Side-chain changes in an antibody Fv directed at a ProQ/FINO family protein

A binder that covers both nonpolar and polar side chains faces two chemical demands: it must match the shape of the former and replace the hydrogen bonds that the latter make with water. The largely helical site considered here, on a ProQ/FINO family protein from Arsenophonus, poses this problem to an antibody Fv. All structures and outcomes are computed, not measured, with each effect inferred by comparing the scores of modelled interfaces.

Target sequence: LESPKPLKVGIGKDIRKMIAEKGLDIPNSQISTGLMAYTQTEAYQKSLVEFSSRFNLDGLVDGEVTDKQRERAKKKLDELQASK

Starting design: VH: QVQLQQSAAELARPGASVKMSCKASGYDVASHFLHWIKQRPGQGLEWIGYIFPFLDLTEYNQKFRDKTTLTADKSSSTAYMQLSSLTSEDSAVYYCARPSDVDFDLEYWGQGTLVTVSA VL: QAVVTQESALTTSPGETVTLTCRSSTGAVTEDDHANWVQEKPDHLFTGLIGGTSNRFPGVPARFSGSLIGDKAALTITGAQTEDEAIYFCALRHNLRFVFGGGTKLTVL

Predicted structure:
């Protein structure tokens, strides 16, 4: 995604449920690693600083980005930009 | 059984683009990360990037970010790599490789696509 | 950026034990480097052997083993066979990014 939005806490469980319901054969290790990679991108970390809400798989608001989580994301962004 | 079948060798001129394919059989290309690797004689192997089609996720080695575009067609279980603005430095064999089911180290490799850029 | 270094070439004989090594310019190789080994046979036939330092992929002969020895990752072939003549690459993986060594040409005479 070019402009990601914060994901619902626990969205990995929802993804695995969707995979099972659709009969897809995707190993849990690929999903877990894929989510880790997705959420550690600079773009995703910027979304945690920018947005107050989290979004589920249907694109609906489902949770919040707390001030503590936003502070952590900003610190992560500083680290990512410093390592360039 | 997992197999990665890559497209035929390409002969191109400087400044052109080429698009090569990697067809997955024995599994669905969407279900796993797929990595691309460059092999030049005397230069060893270089990691280009990966695509994970299920999440529409791509990442590139910074060296190749302006050179390469990774895509996939889930309906045909085929991944693609496009190289743009070709130079002689792009002459190489290019591989797709898939990680194992239990970790992320590269178990399965395609047979490679030779790209020759002739001035 | 890390440079991964391997022996350029090694020669062994059928039945002998040979060890190939993999060194990192940034320090000792540890389990967190996820050292992995790939075999290249003619013509451009690549096959994964070892992942996660020591985990043999399914179908890889038991004579291949991976380990950490001192500051290096190692691939050991116990009882080398003539079909093991190949080029062996090691790679280190961080954040799903790979850095490959230059490869070791193993000759079995």
């Amino acid at each position: 995604l070019e402009s990601p939005k914060p994901l619902k806490v626990g969205i990995g469980k929802d993804i695995r449920k969707m995979i099972a319901e659709k009969g897809l054969d995707i190993p849990n290790s690929q999903i877990s690693t894929g989510l880790m990679a997705y959420t550690q991108t600079e773009a995703y970390q910027k979304s945690l600083v920018e947005f107050s809400s989290r979004f589920n798989l249907d694109g609906l608001v489902d949770g919040e980005v707390t001030d503590k989580q936003r502070e952590r994301a900003k610190k992560k962004l500083d680290e990512l930009q410093a390592s360039k | 059984q997992v197999q990665l079948q890559q497209s035929a060798a390409e002969l191109a001129r400087p400044g052109a683009s080429v698009k090569m394919s990697c067809k997955a059989s024995g599994y669905d290309v969407a279900s796993h990360f797929l990595h691309w690797i460059k092999q030049r004689p005397g230069q060893g192997l270089e990691w280009i990037g990966y695509i994970f089609p299920f999440l529409d996720l791509t990442e590139y080695n910074q060296k190749f970010r302006d050179k390469t575009t990774l895509t996939a067609d889930k309906s045909s279980s085929t991944a693609y790599m496009q190289l743009s603005s070709l130079t002689s430095e792009d002459s190489a064999v290019y591989y797709c490789a898939r990680p194992s089911d239990v970790d992320f180290d590269l178990e399965y490799w395609g047979q490679g696509t030779l790209v020759t850029v002739s001035a | 950026q890390a440079v991964v270094t391997q022996e350029s070439a090694l020669t062994t004989s059928p039945g002998e034990t040979v060890t190939l090594t993999c060194r990192s310019s940034t320090g000792a190789v540890t389990e967190d480097d996820h050292a992995n080994w790939v075999q290249e046979k003619p013509d451009h036939l690549f096959t994964g052997l070892i992942g996660g330092t020591s985990n043999r992929f399914p179908g890889v002969p038991a004579r291949f083993s991976g380990s950490l020895i001192g500051d290096k990752a190692a691939l050991t072939i116990t009882g080398a066979q003539t079909e093991d003549e190949a080029i062996y690459f090691c790679a280190l993986r961080h954040n799903l990014r790979f850095v490959f060594g230059g490869g070791t040409k193993l000759t079995v005479l």

Numbering runs sequentially along each chain, not by an antibody convention. Binder residues are labelled heavy or light, and those without a chain label belong to the target. Every swap is in the heavy chain. Each mutant is compared with the parent, the best design at that point.

(1) The first mutant combines p.Ser31Arg and p.Phe54Trp. In CDR-H1, heavy Ser31 rests against Ile26; in CDR-H2, heavy Phe54 lies on a hydrophobic patch formed by Ile15, Met18, Ile19, Ile26 and Ile31. The pair is predicted to be very harmful, and the parent stays. No reliable binding pose emerges. A charge beside the patch or a larger ring on it could be responsible.

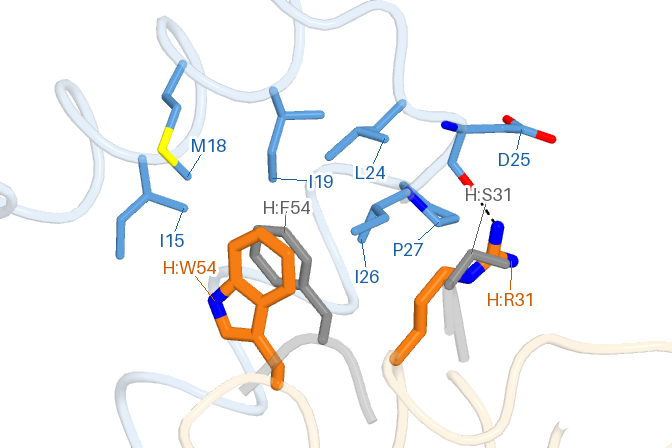
Heavy p.Ser31Arg and p.Phe54Trp near target Ile15, Met18, Ile19 and Ile26, with old side chains gray, new ones orange and target residues blue. These views use one predicted model apiece and draw its polar contacts as dashes; the text goes by what most predictions agree on, which may be fewer bonds.

(2) The swap p.Phe33Tyr adds a hydroxyl in CDR-H1, where heavy Phe33 packs against Thr33 and Gly34 and hydrogen-bonds to Gln30 through its backbone. Predicted binding is far weaker. The model cannot place this mutant with confidence, so the reason is uncertain, but a ring lying close against a helix may leave neither room nor a partner for a hydroxyl.

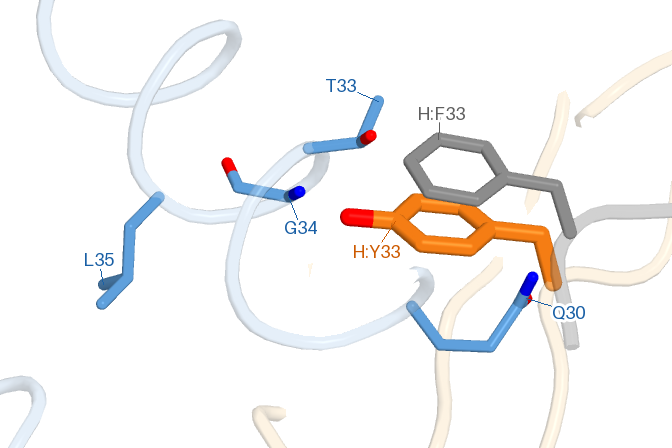
Heavy p.Phe33Tyr with target Gln30, Thr33, Gly34 and Leu35.

(3) In CDR-H3, p.Pro99Val accompanies p.Val102Asp. Heavy Pro99 only grazes Gln30, and heavy Val102 has no consistent contact. This mutant ranks better and becomes the parent. Heavy Val99 still grazes Gln30, heavy Asp102 hydrogen-bonds to Ser29, and the backbones of heavy Ser100 and Asp101 gain bonds to Gln30. Removing proline may let the loop settle while aspartate supplies a polar partner, although the contributions cannot be separated.

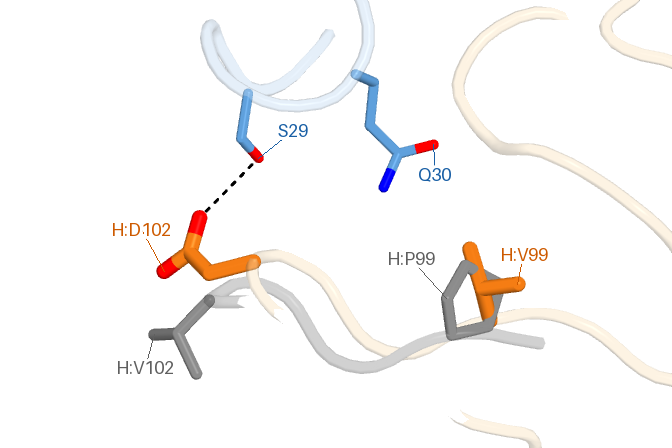
Heavy p.Pro99Val and p.Val102Asp with target Ser29 and Gln30.

(4) With p.Phe54Ala, the heavy-chain ring that covers Ile15, Met18, Ile19, Ile26 and Ile31 shrinks to a methyl group. The mutant is expected to be a much weaker binder and is set aside. Heavy Ala54 just brushes Ile26, which suggests that burial of the patch supplies much of the predicted affinity.

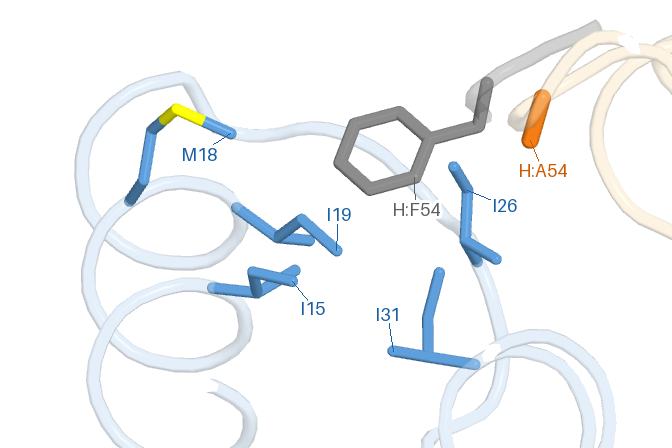
Heavy p.Phe54Ala with target Ile15, Met18, Ile19, Ile26 and Ile31.

(5) Next come p.Tyr50Gln and p.Phe104Leu. Heavy Tyr50, in CDR-H2, scarcely reaches Ala37, while heavy Phe104, in CDR-H3, lies against Ser29, Gln30 and Thr33. The swaps are predicted to be harmless but bring no gain, so the parent is retained. Heavy Gln50 makes no lasting contact, heavy Leu104 keeps the same neighbours, and heavy Asp102 now bonds to Ser29 through its backbone. Neither aromatic ring appears essential.

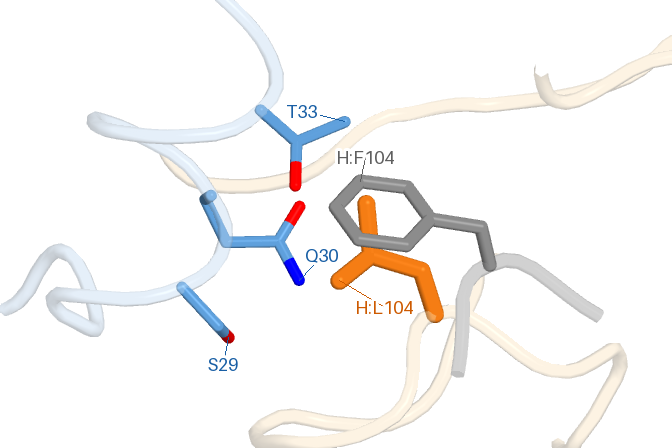
Heavy p.Phe104Leu with target Ser29, Gln30 and Thr33.

(6) This mutant pairs p.Ser31Glu with p.Tyr50His, replacing the heavy-chain serine on Ile26 and the tyrosine at the edge of Ala37. It ranks far worse and yields no dependable pose. A carboxylate near the hydrophobic patch and Asp25 is a plausible cause, though the histidine cannot be excluded.

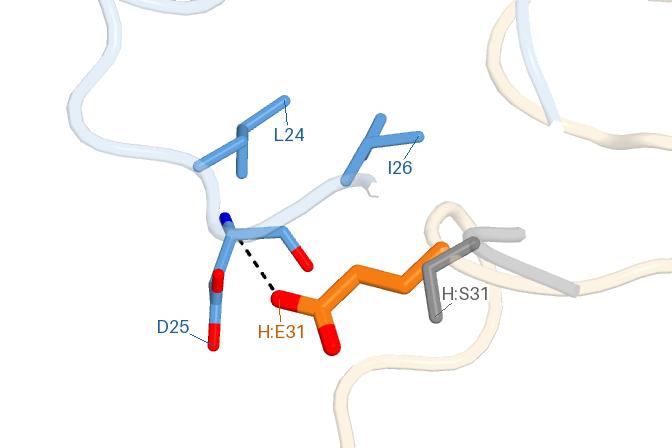
Heavy p.Ser31Glu with target Leu24, Asp25 and Ile26.

(7) The swaps p.Asp101Ser and p.Phe104Ser put serines into CDR-H3. Heavy Asp101 touches Pro27 and makes backbone hydrogen bonds to Ser29 and Gln30; heavy Phe104 covers Ser29, Gln30 and Thr33. Predicted binding is stronger, and both swaps are carried forward. Heavy Ser101 keeps the Pro27 contact and the Ser29 bond, while heavy Ser104 merely skims Thr33. Heavy Asp103 gains a backbone bond to Gln30, and heavy Asp102 loses its bond to Ser29. Smaller side chains may help the main chain fit this polar stretch.

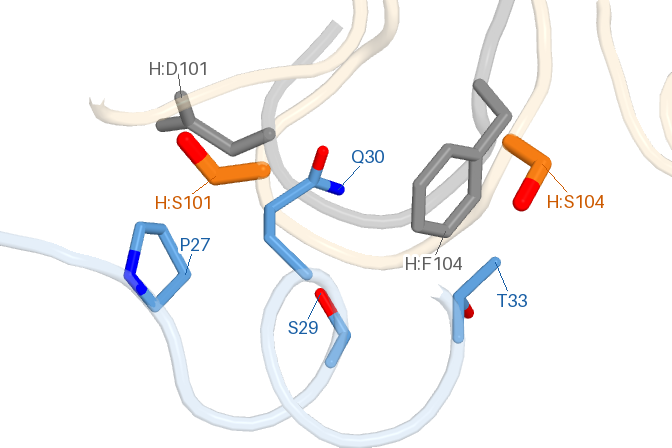
Heavy p.Asp101Ser and p.Phe104Ser with target Pro27, Ser29, Gln30 and Thr33.

(8) Here p.Ser31Thr is joined by p.Asp102Pro. Heavy Ser31 sits on Ile26, and heavy Asp102 now lies only lightly against Ser29. The mutant is inferior by the score. Heavy Thr31 contacts Asp25 as well as Ile26, and heavy Pro102 stays close to Ser29. However, heavy Ser100, Ser101 and Asp103 lose their backbone bonds to the target, with only a new bond from heavy Ser101 to Ser29 in return. Proline, being rigid and lacking an amide hydrogen, may distort the loop.

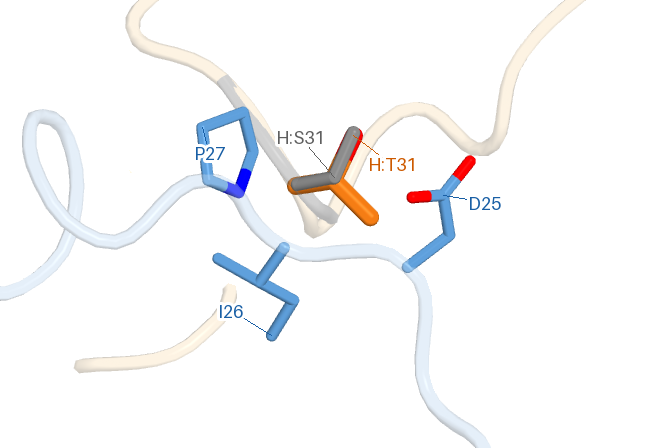
Heavy p.Ser31Thr with target Asp25, Ile26 and Pro27.

(9) The swaps p.Leu57Asn and p.Ser104Tyr alter heavy Leu57, which packs from CDR-H2 against Ala37 and Tyr38, and heavy Ser104, which skims Thr33. Together they are predicted to be strongly harmful. Heavy Asn57 trades the packing for a hydrogen bond to the Gly34 backbone, heavy Tyr104 rests on Thr33, and heavy Asp103 loses its Gln30 bond. Either lost nonpolar contact or a crowded CDR-H3 could account for the result.

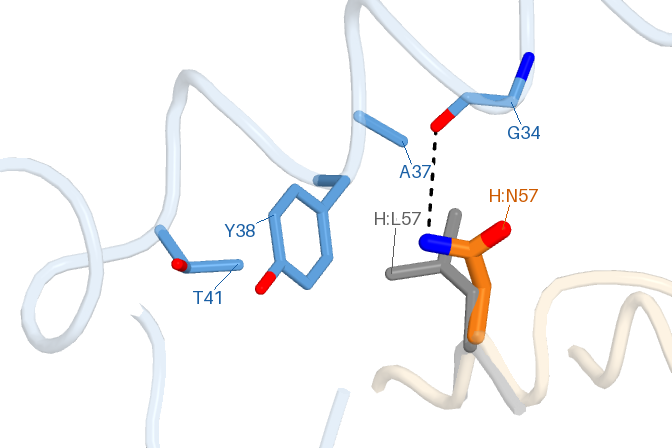
Heavy p.Leu57Asn with target Gly34, Ala37, Tyr38 and Thr41.

(10) The single swap p.Ser100Tyr enlarges a CDR-H3 residue whose backbone bonds to Gln30. The mutant ranks about level with the parent, which is kept. Heavy Tyr100 preserves the bond and adds no contact, so this position seems to act through its main chain.

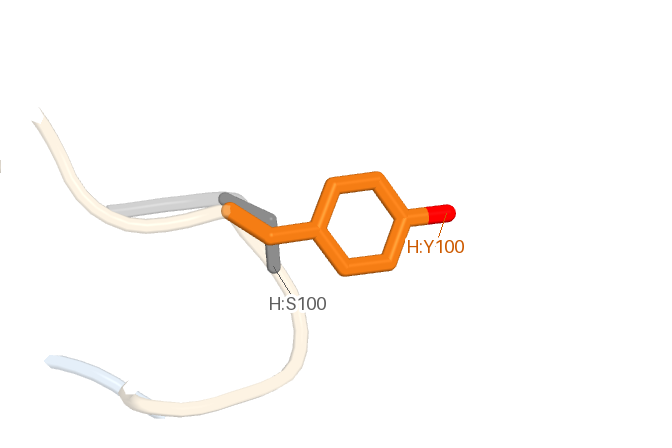
Heavy p.Ser100Tyr, with no target residue near enough to be drawn.

(11) In CDR-H2, p.Phe52Leu and p.Leu57Phe exchange residue types. Heavy Phe52 lies over Gln30 and Gly34, and heavy Leu57 over Ala37 and Tyr38. A much weaker binder is expected. Heavy Leu52 hardly meets its former partners, heavy Phe57 keeps its neighbours and adds Thr41, and heavy Asp103 loses its Gln30 bond. A flat ring may be needed to cover the helix at glycine, although the extra bulk at heavy position 57 could also interfere.

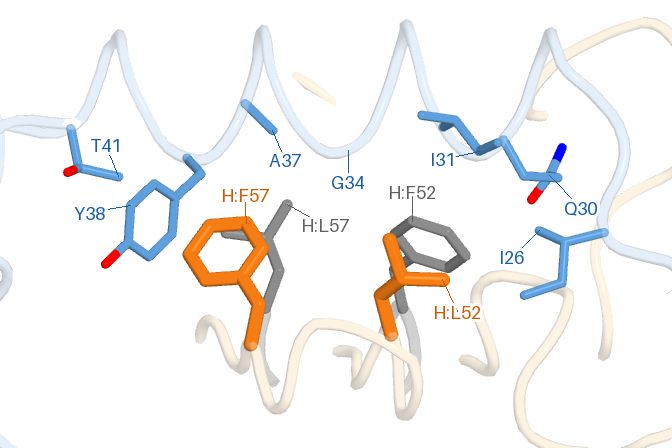
Heavy p.Phe52Leu and p.Leu57Phe with target Gln30, Gly34, Ala37, Tyr38 and Thr41.

(12) Tyrosines enter through p.His32Tyr and p.Ser101Tyr. Heavy His32, in CDR-H1, contacts Pro27 and Gln30; heavy Ser101 contacts Pro27 and bonds to Ser29. The mutant is far inferior by the score. Heavy Tyr32 retains only Gln30, and heavy Tyr101 just grazes Ser29. Both positions lose Pro27, as though the larger side chains displace the loops.

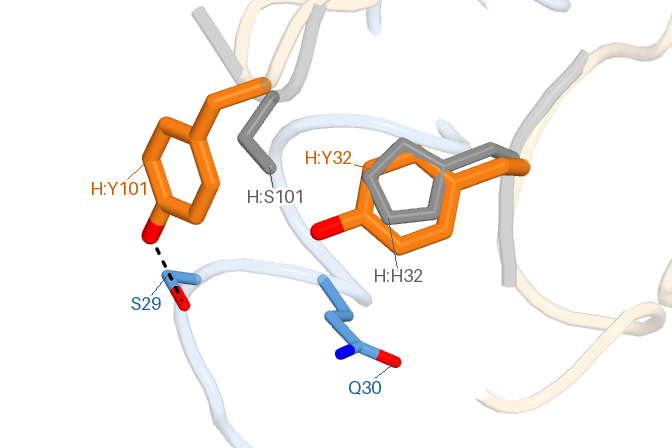
Heavy p.His32Tyr and p.Ser101Tyr with target Ser29 and Gln30, the old binder being superimposed on the new pose.

(13) The swaps p.Val99Gly and p.Ser104Ala trim heavy-chain residues that make only marginal contact, with Gln30 and Thr33 respectively. Predicted binding is much weaker. Heavy Gly99 has no steady partner, heavy Ala104 brushes Gln30, and heavy Asp103 loses its bond to Gln30. The direct contacts hardly explain so large an effect; glycine may make the loop too flexible.

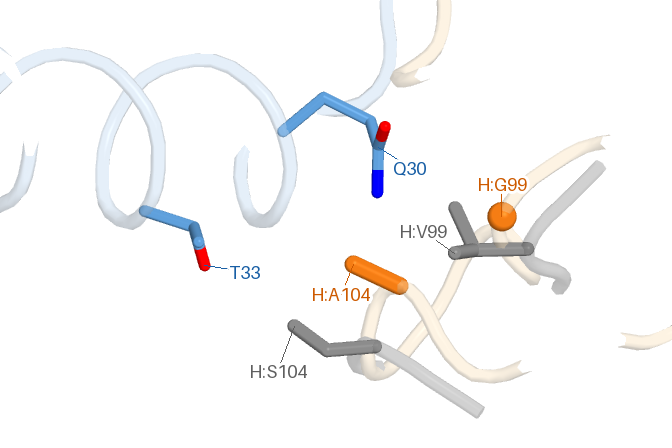
Heavy p.Val99Gly and p.Ser104Ala with target Gln30 and Thr33.

(14) The pairing of p.His32Asp with p.Phe54Leu replaces the heavy-chain histidine on Pro27 and Gln30 and the phenylalanine on the hydrophobic patch. It ranks far worse, and no trustworthy pose is found. Leucine may cover the patch poorly, or aspartate may be costly to bury.

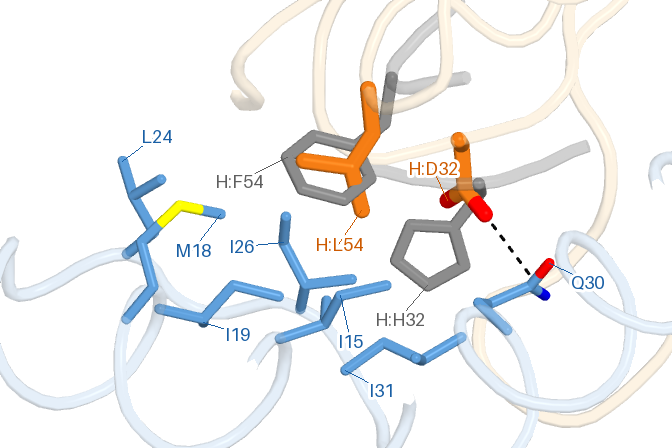
Heavy p.His32Asp and p.Phe54Leu with target Ile15, Met18, Ile19, Ile26 and Gln30.

(15) The swap p.Ser31Phe places a ring where heavy Ser31 touches Ile26. It is predicted to be helpful and is adopted. Heavy Phe31 packs against Ile15, Met18 and Ile19. Heavy Phe54 gives up Ile19, Ile26 and Ile31 but reaches Leu57 of the target, while heavy Asp28 gains Leu24 and heavy Leu55 gains Tyr38. Sharing the patch between two rings probably buries more nonpolar surface. The earlier results with arginine and glutamate here are therefore unlikely to reflect size alone.

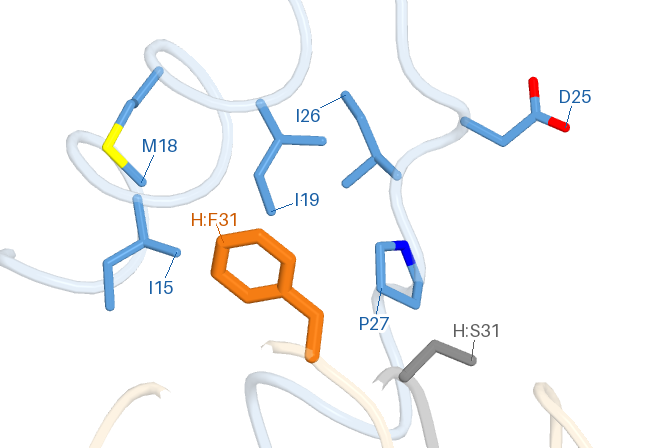
Heavy p.Ser31Phe with target Ile15, Met18, Ile19 and Ile26.

This last mutant is the best overall and ranks far better than the starting design, with a confidently modelled interface. It carries heavy p.Ser31Phe, p.Pro99Val, p.Asp101Ser, p.Val102Asp and p.Phe104Ser.

Final design: VH: QVQLQQSAAELARPGASVKMSCKASGYDVAFHFLHWIKQRPGQGLEWIGYIFPFLDLTEYNQKFRDKTTLTADKSSSTAYMQLSSLTSEDSAVYYCARVSSDDSDLEYWGQGTLVTVSA VL: QAVVTQESALTTSPGETVTLTCRSSTGAVTEDDHANWVQEKPDHLFTGLIGGTSNRFPGVPARFSGSLIGDKAALTITGAQTEDEAIYFCALRHNLRFVFGGGTKLTVL

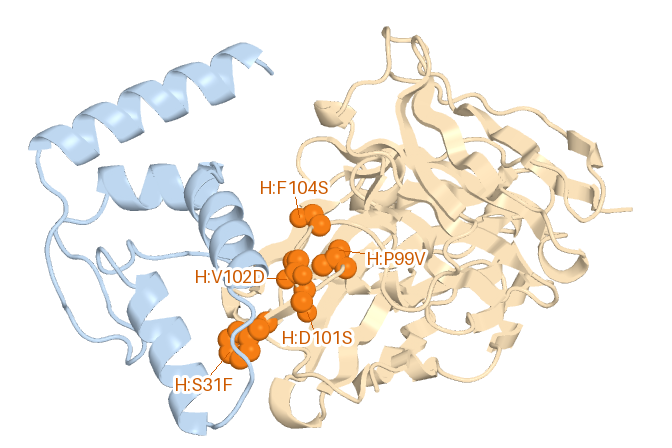
The final complex, with the target pale blue, the binder pale orange and side chains that differ from the start shown as orange spheres.

The predictions favor phenylalanine at heavy positions 31 and 54, covering the patch around Ile15, Met18 and Ile19. Along the helix bearing Gly34, they favor keeping heavy Phe33 and Phe52 against that glycine and heavy Leu57 against Ala37 and Tyr38, with heavy Leu55 alongside and light Leu96 on Thr33. Ser29 and Gln30 are best met by backbone hydrogen bonds from heavy positions 100 to 103, in a loop with valine at 99, aspartate at 102 and serines at 101 and 104. Heavy His32 covers the neighbouring Pro27.

The clearest changes to avoid are a hydroxyl on heavy Phe33 and truncation of heavy Phe54, each tested alone. Paired swaps argue less directly against charge at heavy positions 31 or 32, glycine at 99, proline at 102, tyrosine at 32, 101 or 104, and replacement of heavy Phe52 or Leu57.